The starting design was a helical minibinder of 93 residues, set against an FMN-binding protein from Micromonospora. Every structure and binding effect described here was computed, not measured.

Target sequence: MTGPSVTYEYGSLRVRITLSGSRIVDATAIGLPLGGQSGQRSDDVQARYSGTSGEVVARQSASLSTVSGATYTSTAYKQSLQAALDKA

Starting design: SAAMEAKIKRQIELALEEPPEEFLLAMEDVVRQMQEKDPAYEERKRILVRVFGEFLREHPGEIEAKVAKLSGEGQARFRRAIAQYEEVRRELQ

The binder sat around a target loop running from G31 to G36, with its own I8, Q11, I12 and L48 gathered against the target's L34. From the binder's first helix, Q11 hydrogen-bonded to the target backbone and L14 rested on target I30, while E18, just past that helix, paired with target R14. Farther along the site, binder Q33, E36, Y41 and R44 met the target between P33 and D43.

The first mutant combined R10E and Y41T, and its complex was predicted to be less stable than the starting one. Binder R10 had been close to the like-charged target R16, and Y41 had lain against target G36 and Q37. The mutant could not be placed reliably on the target. Losing the aromatic ring may have outweighed any relief from charge repulsion, but the two effects could not be separated. The starting design remained the running best.

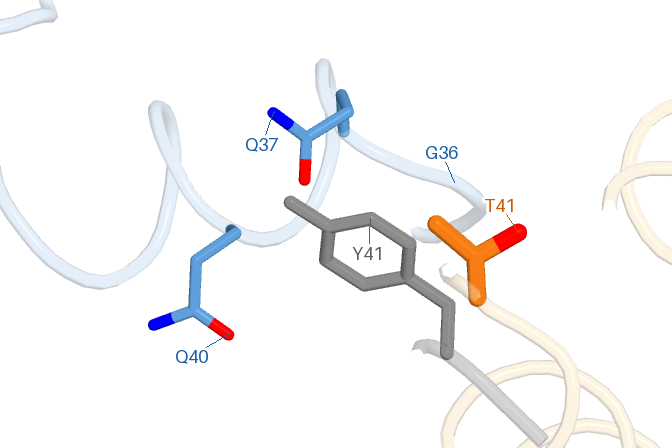
Y41T beside target G36, Q37 and Q40, with the old side chain in gray, the new one in orange and target residues in blue. Dashes in these pictures mark polar contacts in a single prediction; a bond that most other predictions lack is treated as absent in the text.

For L14E with R44I, predicted affinity declined from the running best. Binder L14 had covered target I30, while R44 had hydrogen-bonded to the backbone of target L34 and G39 and formed a salt bridge with D43. No trustworthy pose emerged, but either change could have hurt: glutamate is a poor partner for a hydrophobic patch, and an isoleucine side chain can make none of arginine's polar contacts. Neither was kept.

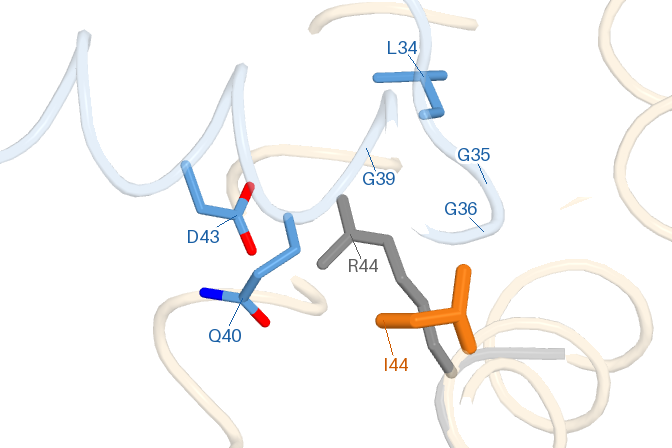
R44I laid onto the earlier design's pose, near target L34, G39 and D43.

Relative to the running best, V30A was predicted to bind better, and it was carried forward. Valine and alanine alike only grazed target L34 from the binder's second helix. The differences lay elsewhere: binder K7 reached target D43, E18 met target I30, and E22 formed a salt bridge with target R14, while Q11 and Q33 lost their hydrogen bonds to target G31 and G35, respectively. The smaller side chain may have let the binder settle differently.

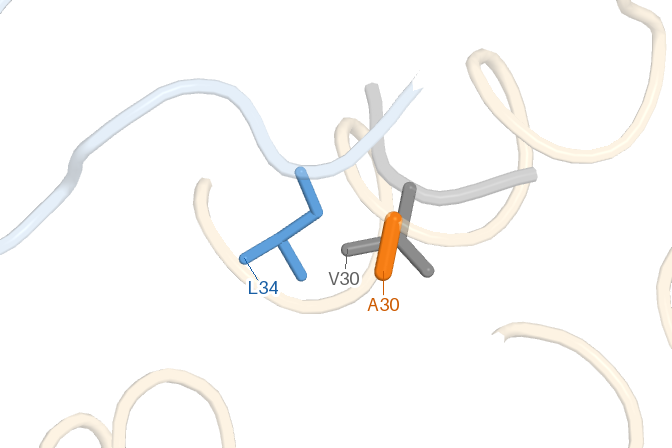
V30A next to target L34.

With D29T included, the binder was expected to track the running best closely. The aspartate had brushed target P33 and L34, whereas the threonine found no lasting contact. Binder Q33 gained hydrogen bonds to the backbone of target L34 and G35, but E22 lost its salt bridge to target R14, perhaps an even trade. The mutation was not retained.

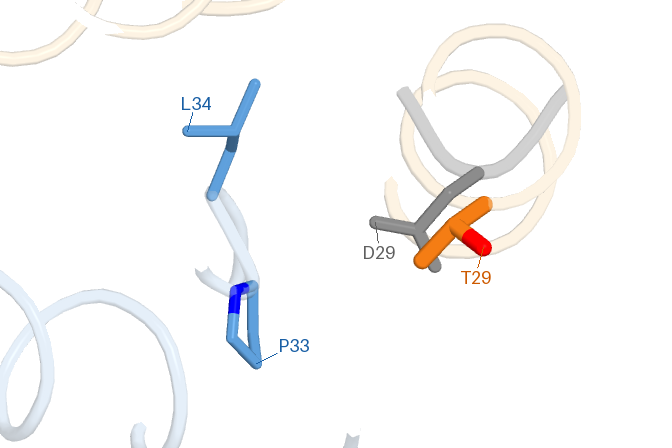
D29T with target P33 and L34.

After R44P, the modelled binder held the target far more loosely than the running best did, and the mutant was dropped. Its position on the target was uncertain. Proline cannot replace arginine's backbone hydrogen bonds or its salt bridge to target D43, and it may also have distorted the binder's third helix.

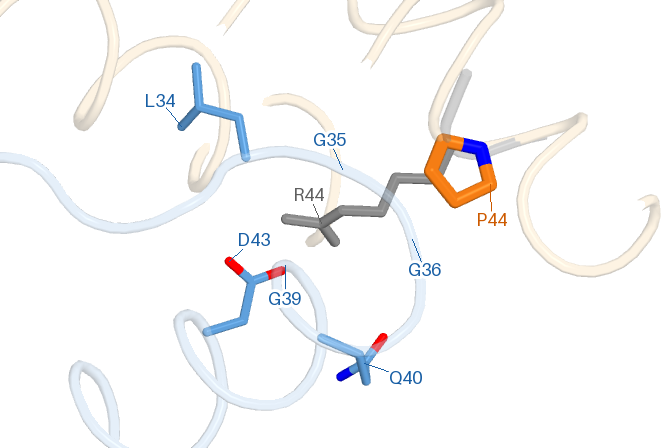
R44P laid onto the earlier design's pose, with target L34, G35, G39 and D43.

The next change was Y41L, and what followed was a large impairment in predicted binding. The tyrosine, in a binder loop, had rested on target G36 and Q37. Glycine leaves the backbone exposed, which suits a flat ring, and branched leucine may have fitted that surface poorly, though there was no dependable pose to check. The tyrosine stayed.

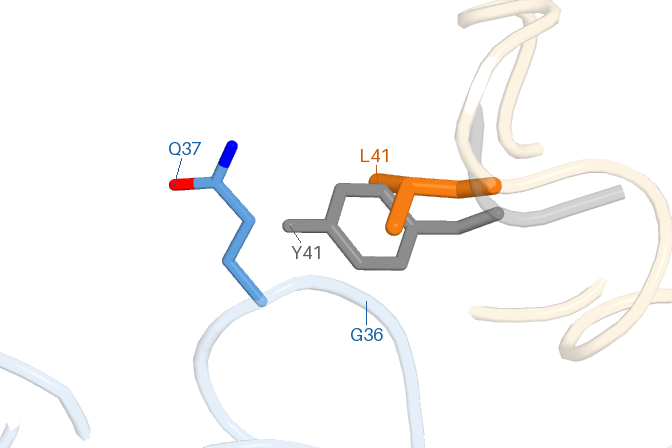
Y41L beside target G36 and Q37.

When the binder acquired Y41N instead, the computed complex was much less stable than that of the running best. Again no clear binding mode appeared, and the mutant was discarded. With both a hydrophobic and a polar replacement faring badly, the contact with target G36 and Q37 seemed to depend on something more particular to tyrosine, plausibly its broad ring.

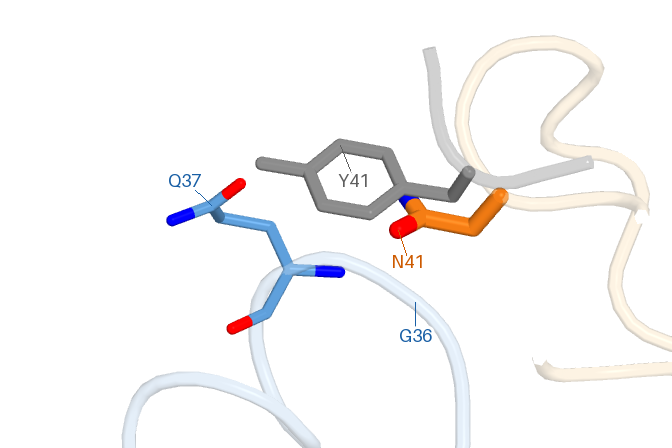
Y41N beside target G36 and Q37.

For A30I, the affinity prediction was a steep decline from the running best. Alanine had only skimmed target L34, and the isoleucine mutant could not be positioned with confidence. Alanine had now outranked both valine and isoleucine, suggesting that this spot in the binder's helix accommodated bulky, beta-branched side chains poorly. A30 was kept.

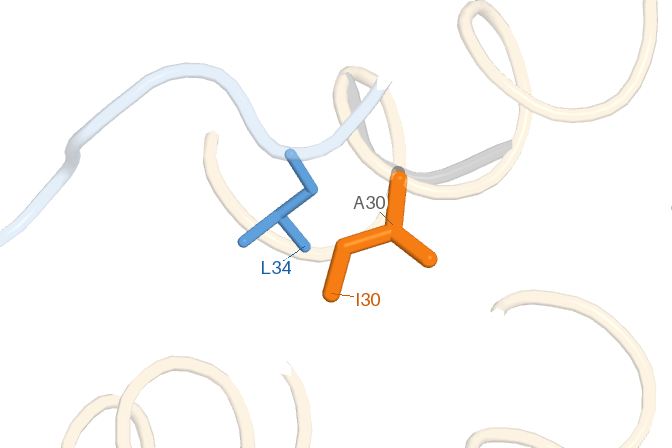
A30I laid onto the earlier design's pose, next to target L34.

Compared with the running best, Q33G was predicted to bind far better, and it took over that role. The glutamine, in the binder's second helix, had pressed against target G35, which glycine hardly reached. Binder Q11 now made additional hydrogen bonds to the backbone of target G31 and L32, and D29 bonded to that of target L34, although R44 lost its packing against target G35. Removing the side chain may have given the target loop room to seat better.

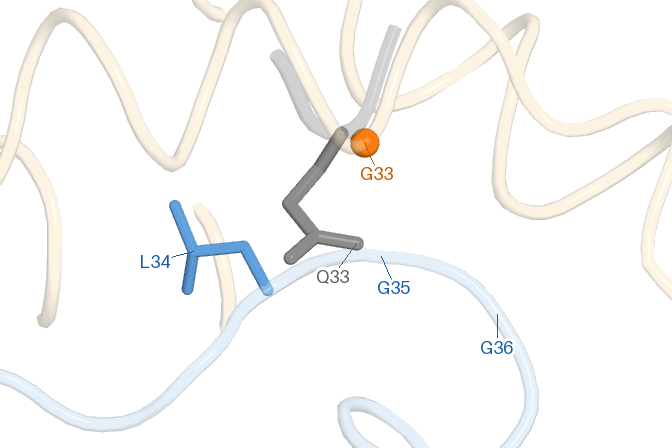
Q33G with target L34, G35 and G36.

Carrying both D29V and R44H, the binder was expected to underperform the running best by a wide margin, and the pair was set aside. No reliable complex was available to inspect. Valine's side chain cannot make a hydrogen bond like the one between binder D29 and target L34. Histidine, shorter than arginine and mostly uncharged, is unlikely to span the target's backbone and D43 as R44 had. Either could have contributed.

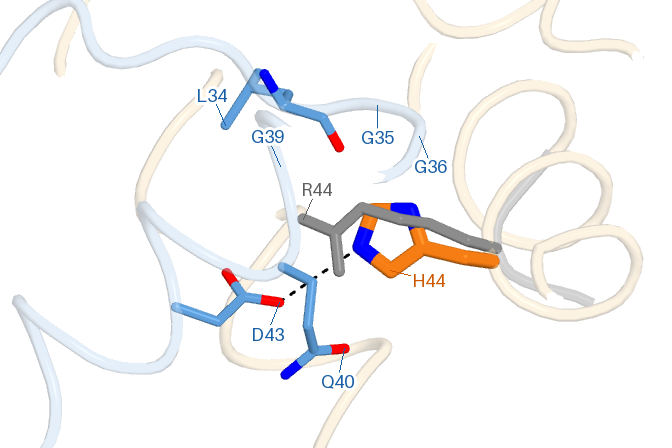
R44H near target L34, G39 and D43.

After Q11L and L48E, the binder's predicted grip was far looser than that of the running best. Binder Q11 had hydrogen-bonded to the backbone of target A29, G31 and L32, and both Q11 and L48 had touched target L34. The mutant's pose was unresolved, but the pair removed a polar anchor and put a charge where a hydrophobic contact had been, both plausible costs. Neither mutation went forward.

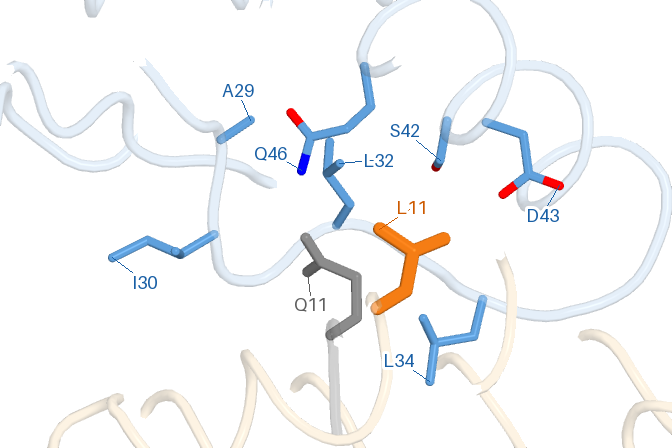
Q11L among target residues including A29, I30, L32 and L34.

D29T was then tried again, now alongside G33, and the result was an enhancement in predicted binding that made it the running best. Threonine gave up the hydrogen bond to target L34 and lightly touched target G31, L32 and P33, while binder R44 regained its packing on target G35. These small shifts did not fully explain the gain. Still, the same mutation had been neutral alongside Q33, so its value depended on a neighbor one helical turn away.

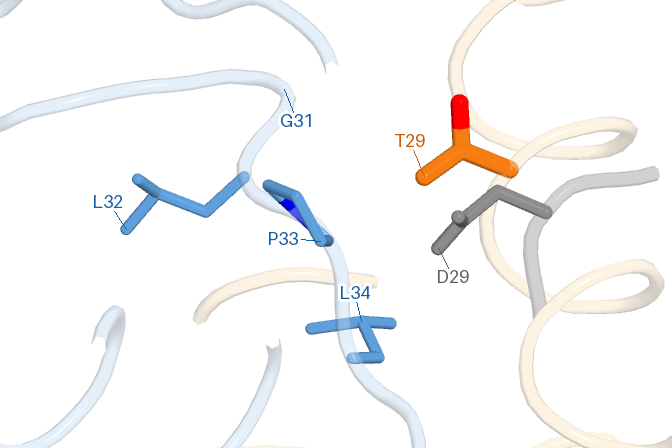
D29T with target G31, L32, P33 and L34.

With K7Y added, the modelled complex was about as stable as before. The lysine, in the binder's first helix, had leaned on target D43, and tyrosine extended that contact to target Q46 and A47. Meanwhile binder L14 came away from target I30, which may have offset the added surface. K7 stayed.

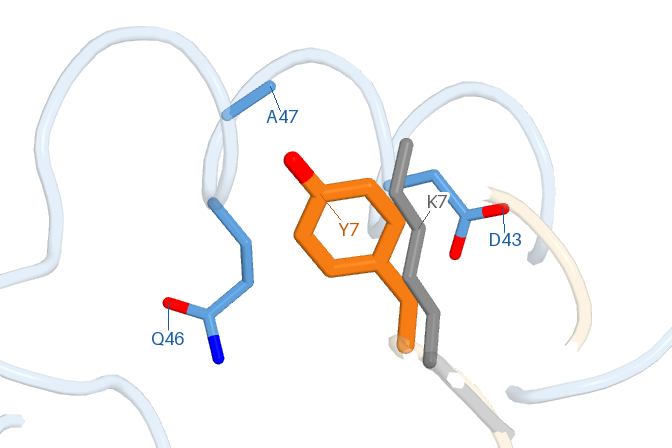
K7Y beside target D43, Q46 and A47.

For L14Q, computed affinity fell below that of the running best. Leucine had packed against target I30, but glutamine made only glancing contact with target T28, A29 and I30. Binder Q11 also lost its hold on target L32, and E17 lost a salt bridge with target R16. As the earlier mutant containing L14E had hinted, this strand seemed to prefer a hydrophobic partner, and the leucine was retained.

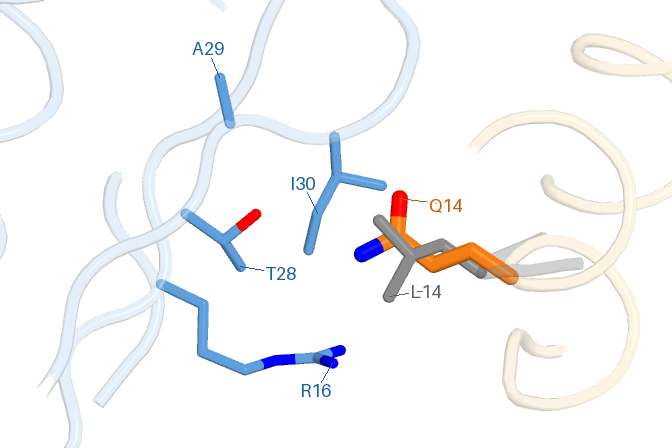
L14Q with target R16, T28, A29 and I30.

Relative to the running best, E18L with E86L was predicted to bind better, and both were carried forward. Binder L18 gave up the salt bridge to target R14 but packed against R14 and I30, while T29 settled onto target P33. Some contacts went, including binder Q11's hydrogen bond to target L32 and E36's packing on target G36. Leucine may suit the surface formed by isoleucine and arginine's aliphatic stem. Position 86, in the binder's fifth helix, made no persistent target contact either way, but neither mutation was tested alone, so the credit belonged to the pair.

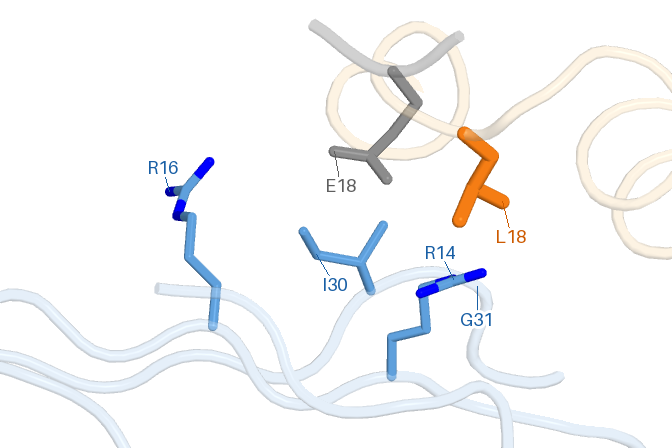
E18L near target R14, R16, I30 and G31.

With Q35R included, the binder was expected to match the running best closely. Neither side chain at this position in the binder's second helix engaged the target consistently, which probably explained the indifference. The mutation was left out.

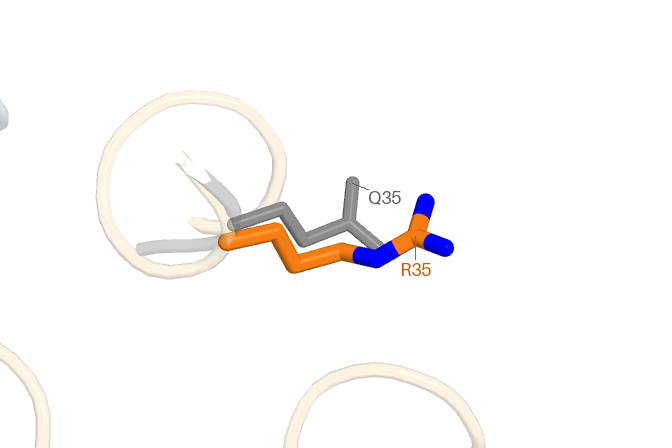
Q35R, with no target residue near enough to be drawn.

The best design overall carried E18L, D29T, V30A, Q33G and E86L. It was predicted to bind far better than the starting design, with a confidently modelled interface.

Final design: SAAMEAKIKRQIELALELPPEEFLLAMETAVRGMQEKDPAYEERKRILVRVFGEFLREHPGEIEAKVAKLSGEGQARFRRAIAQYLEVRRELQ

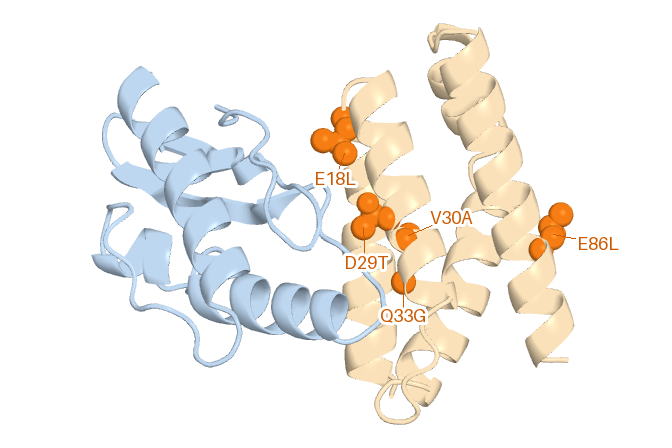
The final complex, with the target in pale blue, the binder in pale orange and side chains that differ from the start as orange spheres.

The predictions favored a binder that surrounded the target's L34 with hydrophobic side chains, here I12 and L48, and gripped the nearby backbone with polar ones. That meant glutamine at binder position 11 and arginine at 44, where it also paired with target D43. They favored tyrosine at 41 against target G36 and Q37, and leucine at 14 over target I30, with leucine at 18 supported only as part of a pair. Binder E17 and E22 supplied acidic partners for target R16 and R14.

In the binder's second helix, the predictions favored small residues: alanine at 30, glycine at 33 and, once that glycine was present, threonine at 29. They argued against adding bulk at 30 or 33, putting a polar residue at 14, and replacing Y41 or R44, and they disfavored giving up Q11 and L48 together.